Fitting a minibinder to the helical face of a HEPN domain

A protein surface that mixes charged, polar and aromatic side chains poses a chemical problem: a binder must cover the greasy parts while compensating any polar group that it strips of water. The LA2681-like HEPN domain-containing protein of Thermomonas carbonis offered such a surface, formed mostly by helices. Every structure and outcome described here was predicted by a model, and none was measured in an experiment.

Target sequence: MSKVWIPTSKQHELLFAELGRCVYVFQGIEARLKMMLPHLIPPGKDASLAGEDPSNWRLYLDSKNTLGPLIQKLKEHVDSSHPELLDRDWTQIVKYRNEVMHHYVEQPFSRLDTESKFYEALNFLRHRRETAVPLLLILQDICIGLIDRLESDGAHTESIKLQWRAPNNSFKPRPLRGSA

Starting binder sequence: MAKEIKLGGLKATIEELDERSGTRIEVGDLEFVYFYDKFQDKYVVFAFKVDGDDIEEIDFEHYDTEEEVLEYLDSLDEEKLEELYDELEELSED

The predicted pose of the binder on its target:
């Protein structure tokens, strides 16, 4: 039996970086839902959305709605104009977000007292991020398209779009070896 | 306890992790770790480049069976391993 195992500082840094990426991806999904939802619902049909004017989506960003309620609103209002949203397992996304954001330290591997727990922790976080990233990218495209329709000043429009683009190399899956 | 094996004709070592929860295979300064993830029902493979206490993840894959993992690992040769090194080093420099 080996001695008590202790992770290196680099192993800790890998886990914390992956945790941070997960947090950013789930928060990114939340923010984009807050932006787009007022534009999917006919005016006056849902008083919980930021005011009466969907173009005031910035006011909705300040709301305290969290991912679960936002997804419930999405499911109530999404239609065939956004088919990629209809085919998503939204329950899994909420579950994974809660597991990362609220229940990570409750996992048996979070104690990191054996070497295998480091790899289990890394896999736990990576799987959840990789499951969520495609949704973030879909929502990003929808939000970018909405900005084109809502803003008519070209320079102002491009500045806003930059704020809504996920960083290029931090939140996209890395290329896999041998992929075509 | 680590044992010497051949991996695609290259010398490597293989070691079971604590409580037989996974397997580590080392080839030069590369480390492959694979294990069964019961929640995904898949074998997960990590590849790292190791330099003392420094580690850099260079690959991450899933396979349905342990046989598929071992076939992938056994297919590695000196040229393929050099491709793993070079491709990820170039990506990290961008």

The binder, 94 residues long, presented a sheet of strands and their connecting loops to the site. All changes were made in the binder, each time to the best sequence so far, called the working design.

1. The first design combined Phe39Lys and Ile55Met. Phe39, in a loop, had no lasting contact, while Ile55, on strand 6, lay against the target's Lys10, Gln11, Leu14 and Phe118. The variant was predicted to bind more avidly than the starting binder and became the working design. Met55 touched only Lys10, and Lys39 rested on the target's Tyr96, near its positive Lys95 and Arg128. Replacing an unused aromatic ring with lysine may have helped, but the contacts gave no clear explanation.

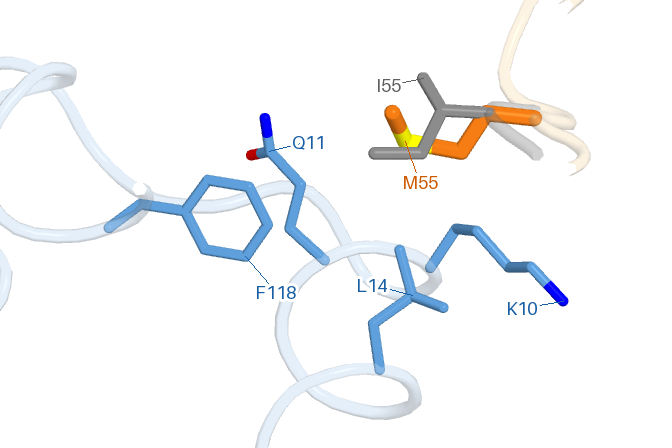
Ile55Met beside the target's Lys10, Gln11, Leu14 and Phe118, with the old side chain gray, the new one orange and target residues blue. Throughout, dashed lines are the polar contacts of just the one model drawn; the text counts only contacts that most of the models share.

2. Next came Arg24Lys and Phe60Tyr. Arg24, on strand 3, formed a salt bridge with the target's Glu115, and Phe60, on strand 6, touched its Arg177 and Gly178. Swapping these in gave a stronger predicted binder, and both were carried forward. Lys24 kept the bridge, while Tyr60 lay against the target's Arg126 and Glu130 and hydrogen-bonded to Asn123. The added hydroxyl plausibly suited this polar patch, although binder Lys39 also gained a bridge to target Glu99.

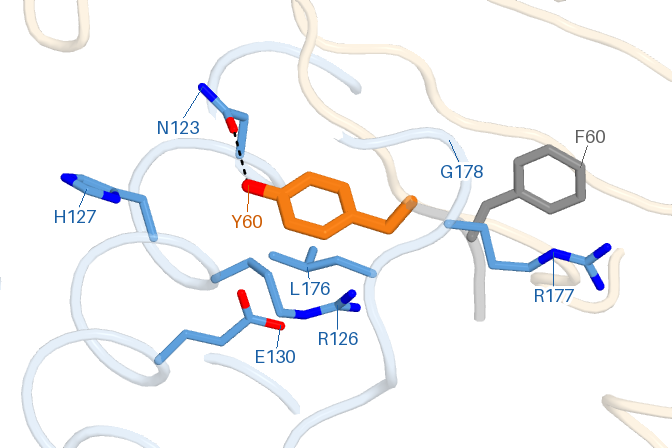
Phe60Tyr with the target's Asn123, Arg126, Glu130, Arg177 and Gly178.

3. This design carried Val33Leu, Phe35Trp and Asp94Thr. On strand 4, Val33 touched the target's Tyr119, and Phe35 its Tyr119, Glu120 and Asn123; Asp94 had no regular partner. The sequence bound more loosely in the model and was set aside. Leu33 and Trp35 still met Tyr119, but Trp35 no longer reached Glu120, and binder Lys39 lost its salt bridge. The extra bulk may have disturbed the fit.

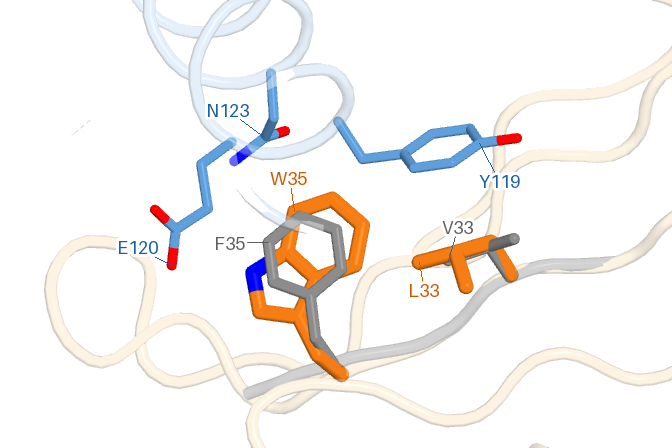
Phe35Trp and Val33Leu with the target's Tyr119, Glu120 and Asn123.

4. Asp18Leu, Phe48Ile and Leu91Phe were made together. Loop residue Asp18 touched the target's Thr114 and hydrogen-bonded to Ser116, Phe48 on strand 5 covered its Leu14 and Tyr119, and Leu91 on helix 2 met its Pro175. The variant was expected to bind far less avidly than the working design. The model could not place it reliably. Leucine lacks aspartate's hydrogen-bonding groups and isoleucine has less reach than phenylalanine, so either might have contributed.

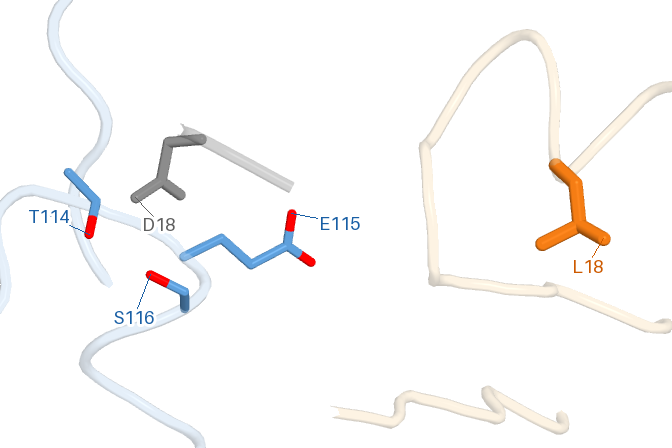
Asp18Leu, laid onto the earlier pose, with the target's Thr114, Glu115 and Ser116.

5. His62Phe was paired with Leu84Tyr. His62, on strand 6, only grazed the target's Asn123, and Leu84, on helix 2, leaned on its Arg177. These changes left a weaker predicted binder and were dropped. Phe62 stayed marginal and Tyr84 found no stable partner. The binder shifted, losing the hydrogen bonds from its Ser21 and Tyr60 to target Ser116 and Asn123, which may have outweighed a new bond from Tyr60 to target Glu130.

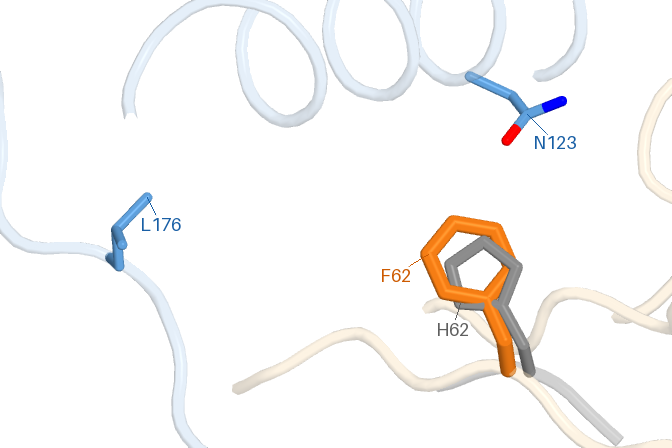
His62Phe with the target's Asn123 and Leu176.

6. This design introduced Glu31Lys, Phe46Lys and Leu84Val. Glu31, on strand 4, hydrogen-bonded to the target's Tyr119 close to its negative Glu115. Phe46, on strand 5, covered target Tyr119, Leu122 and Asn123, and Leu84 touched target Arg177. The sequence was computed to bind much more loosely. No dependable binding arrangement emerged. A charged lysine in place of a ring covering nonpolar surface was a likely cost, though its effect was not isolated.

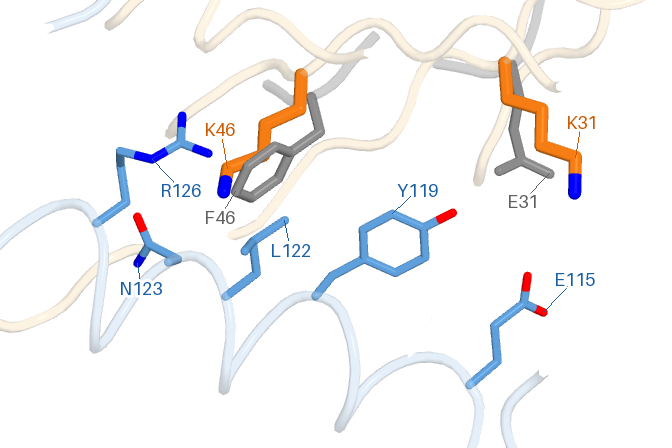
Phe46Lys and Glu31Lys, laid onto the earlier pose, with the target's Glu115, Tyr119, Leu122 and Asn123.

7. Asp37Tyr came with Lys39Val. Asp37, on strand 4, hydrogen-bonded to the target's Asn123, and Lys39 bridged to its Glu99 while lying near Lys95 and Arg128. The variant was predicted to bind far less avidly, and its position on the target was uncertain. Valine cannot form a salt bridge, and tyrosine was perhaps too large for a place that had held a short polar group.

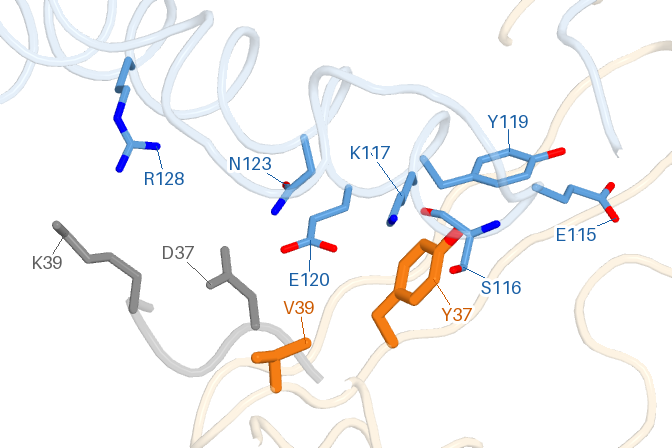
Lys39Val and Asp37Tyr, laid onto the earlier pose, with the target's Glu120, Asn123 and Arg128.

8. The changes here were Leu17Asn and Glu31Tyr. Leu17, on strand 2, rested on the target's Ser116, and Glu31 bonded to its Tyr119 near Glu115. Swapping them in produced a much weaker binder in the model. Asn17 lost contact, Tyr31 merely brushed Glu115 and Tyr119, and binder Asp18 let go of target Thr114 and Ser116. This edge of the interface seemed to have loosened with nothing gained in return.

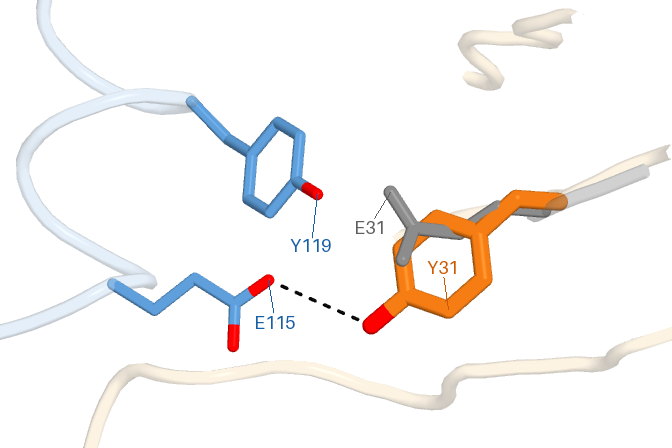
Glu31Tyr with the target's Glu115 and Tyr119.

9. Phe46Ala, Glu61Gln and Leu84Ala followed. Phe46 spanned the target's Tyr119, Leu122 and Asn123, Glu61 on strand 6 skimmed its loop from Leu176 to Gly178, and Leu84 touched its Arg177. The sequence was predicted to bind far more loosely. Ala46 made no sustained contact, while Gln61 grazed target Pro175 and Ala84 met target Leu176. Removing the ring probably left a gap that peripheral contacts could not offset.

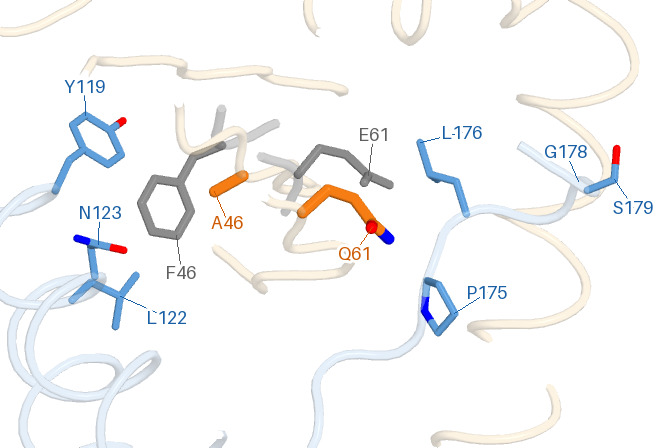
Phe46Ala and Glu61Gln with the target's Tyr119, Leu122, Asn123, Pro175 and Leu176.

10. This design joined Phe35Tyr to Val44Glu. Phe35 lay over the target's Tyr119, Glu120 and Asn123, and Val44, on strand 5, also touched Asn123. The variant was expected to bind far less avidly than the working design. Yet Tyr35 kept those contacts and added a hydrogen bond to Asn123, which Glu44 still touched. Shielding a carboxylate or a hydroxyl from water may have cost more than the bond returned.

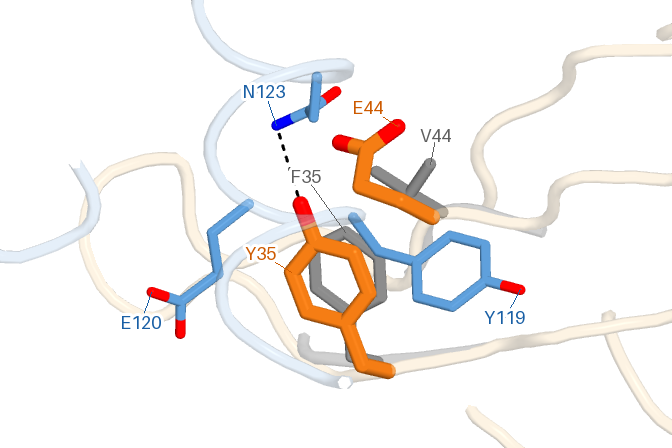
Phe35Tyr and Val44Glu with the target's Tyr119, Glu120 and Asn123.

11. Arg20Pro, Asp59Ser and Leu91Lys were introduced together. Loop residue Arg20 had no persistent partner, Asp59 on strand 6 touched the target's Arg177, and Leu91 its Pro175. The changes gave a stronger predicted binder, which became the working design. Pro20 settled against target Ser116 and Glu120, and the backbones of binder Pro20 and Glu19 bonded to Ser116 and Thr114 respectively, replacing the contacts of binder Asp18. Ser59 lost contact, and Lys91 lay against target Arg174 despite their like charges. Proline restricts backbone motion and may have held the loop in a useful shape.

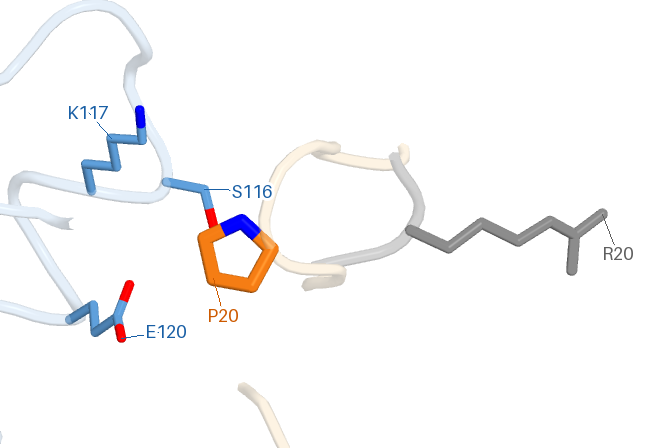
Arg20Pro with the target's Ser116, Lys117 and Glu120, the old binder laid onto the new pose.

12. The next design held Val33Ile, Phe46Val and Lys91His. Val33 touched the target's Tyr119, Phe46 its Tyr119, Leu122 and Asn123, and Lys91 its Arg174. The sequence bound more loosely in the model and was not kept. Ile33 still met Tyr119 and His91 grazed target Arg174 and Pro175, but Val46 fell out of contact. Lost coverage seemed the likeliest cause, even though binder Phe48 now reached Leu122.

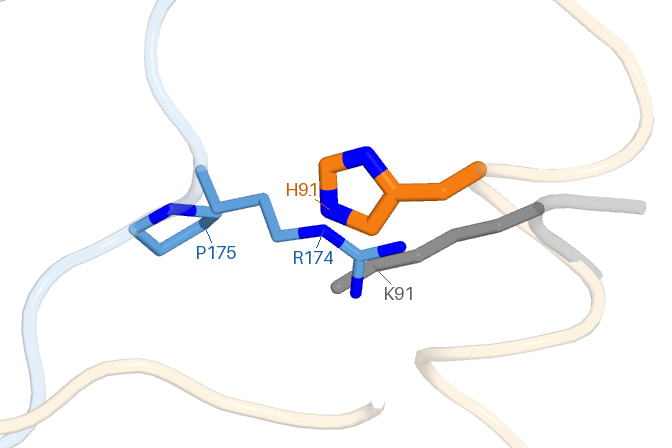
Lys91His with the target's Arg174 and Pro175, the old binder laid onto the new pose.

13. Glu31Asp, Asp53Arg and Glu57Phe were combined. Glu31 bonded to the target's Tyr119, loop residue Asp53 touched its Thr8, and Glu57 on strand 6 formed a salt bridge with its Arg126. The variant was predicted to bind less avidly. Asp31 lost contact, Arg53 brushed target Thr8 and Lys10, and Phe57 lay against Arg126. A neutral ring was probably a poorer partner for that arginine than a carboxylate.

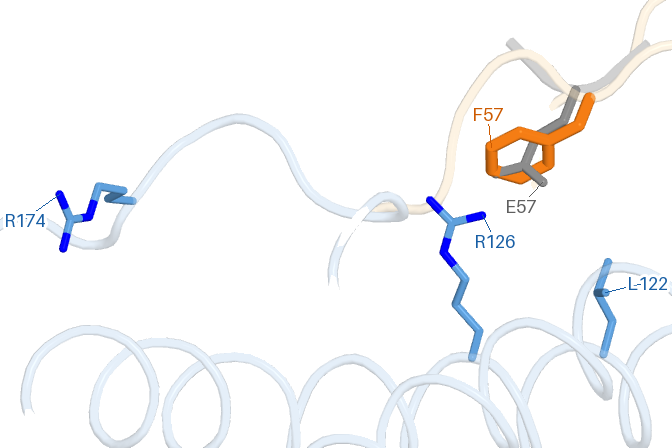
Glu57Phe with the target's Leu122, Arg126 and Arg174.

14. Phe46Leu was paired with Glu57Arg. Phe46 covered the target's Tyr119, Leu122 and Asn123, and Glu57 balanced the charge of its Arg126. Swapping in this pair left a much weaker predicted binder. Leu46 retained only Tyr119, and Arg57 set a positive charge against Arg126. Reduced packing and charge repulsion could both have contributed.

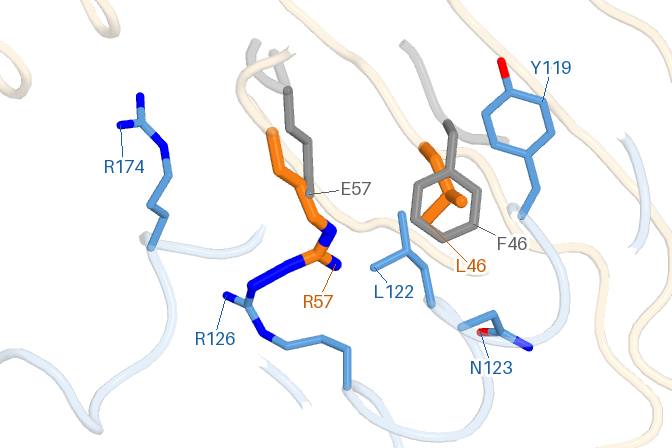
Phe46Leu and Glu57Arg with the target's Tyr119, Leu122, Asn123 and Arg126.

15. This design contained Glu31Asp and Val33Ile, at two positions that both contacted the target's Tyr119. The sequence was computed to bind with about the same tightness, and the working design stayed as it was. Asp31 gave up the hydrogen bond but also escaped the like charge of target Glu115, while Ile33 kept its packing. The bond therefore appeared dispensable, suggesting that the losses in designs 12 and 13 came from their other changes.

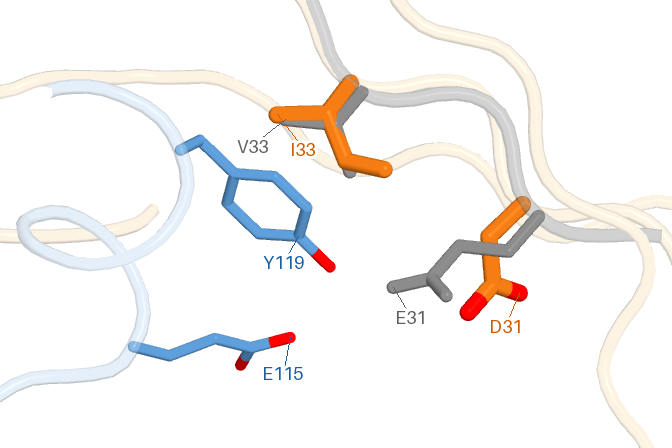
Val33Ile and Glu31Asp with the target's Glu115 and Tyr119.

16. Glu19Leu came with Phe46Ser. The backbone of loop residue Glu19 bonded to the target's Thr114, and Phe46 lay across its Tyr119, Leu122 and Asn123. The variant was expected to bind far less avidly. Leu19 moved against target Ser116, while binder Pro20 lost its packing. Ser46 hydrogen-bonded to target Arg126, apparently a poor substitute for the ring's broad contact.

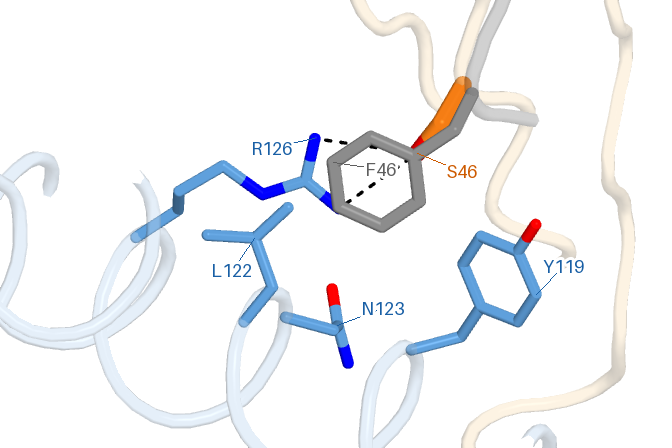
Phe46Ser with the target's Tyr119, Leu122, Asn123 and Arg126.

17. Lys91Leu and Asp94Asn altered the binder's C-terminal end, where Lys91 touched the target's Arg174 and Asp94 had no regular partner. The changes left an about equally good binder in the model and were not adopted. Neither new residue held a contact. This suggested that Lys91 had contributed little to the gain in design 11.

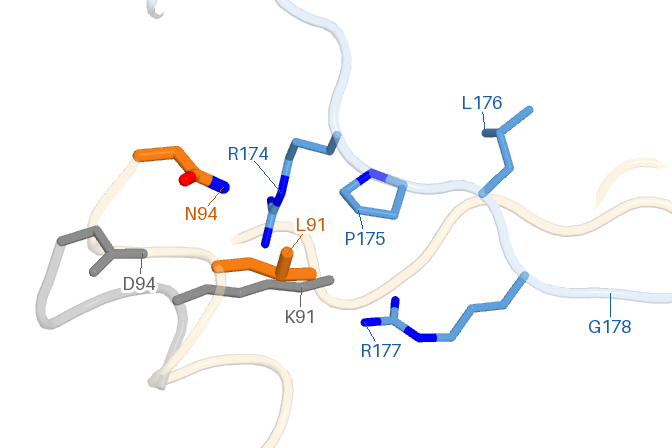
Lys91Leu and Asp94Asn with the target's loop from Arg174 to Gly178.

18. Phe35Tyr was combined with Phe46Ile. Both rings touched the target's Tyr119 and Asn123, and Phe46 also reached its Leu122. The sequence was predicted to bind far more loosely. Tyr35 added hydrogen bonds to Asn123 and the backbone of Tyr119, but Ile46 only skimmed those residues. Once again, added hydrogen bonds seemed unable to make up for lost packing.

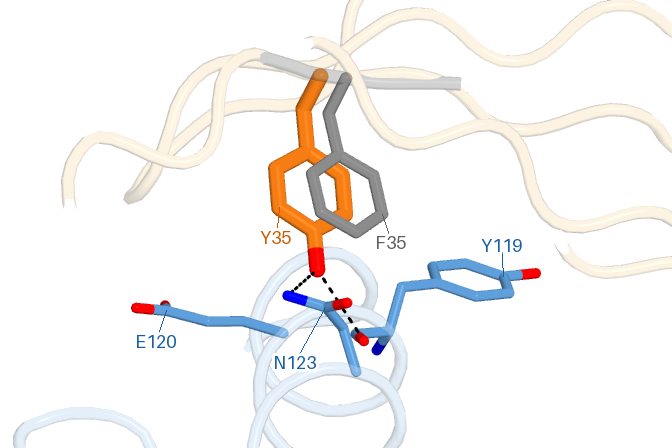
Phe35Tyr with the target's Tyr119, Glu120 and Asn123.

The best overall was design 11, which carried Arg20Pro, Arg24Lys, Phe39Lys, Ile55Met, Asp59Ser, Phe60Tyr and Leu91Lys. It was predicted to bind far better than the starting binder, with a confidently modelled interface.

Final binder sequence: MAKEIKLGGLKATIEELDEPSGTKIEVGDLEFVYFYDKKQDKYVVFAFKVDGDDMEEISYEHYDTEEEVLEYLDSLDEEKLEELYDELEEKSED

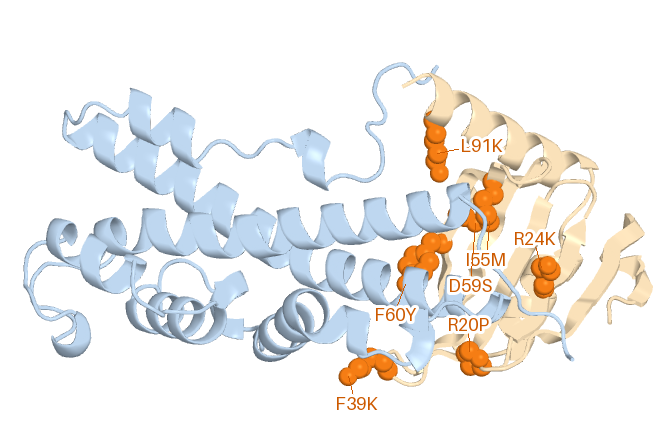
The whole final complex, with the target pale blue, the binder pale orange and side chains that differ from the start shown as orange spheres.

The predictions favored a nonpolar cover over the target's Tyr119, Leu122 and Asn123, supplied by binder Val33, Phe35, Val44, Phe46 and Phe48. Phenylalanine at 46 had the strongest support, since every design that replaced it fared worse, although always in company with other changes. Designs with tyrosine or tryptophan at 35 also fared worse, while isoleucine appeared acceptable at 33.

Around this center, the predictions favored matched polar partners: binder Asp37, Gln40 and Tyr60 bonding to target Asn123, an acid at 57 facing target Arg126, and a base at 24 facing target Glu115. Proline at 20 accompanied a good loop fit against target Thr114 and Ser116, whereas position 91 accepted lysine or leucine. The changes to avoid, by these predictions, were shrinking the central rings, placing charge among them, crowding position 37 and setting a positive side chain against target Arg126.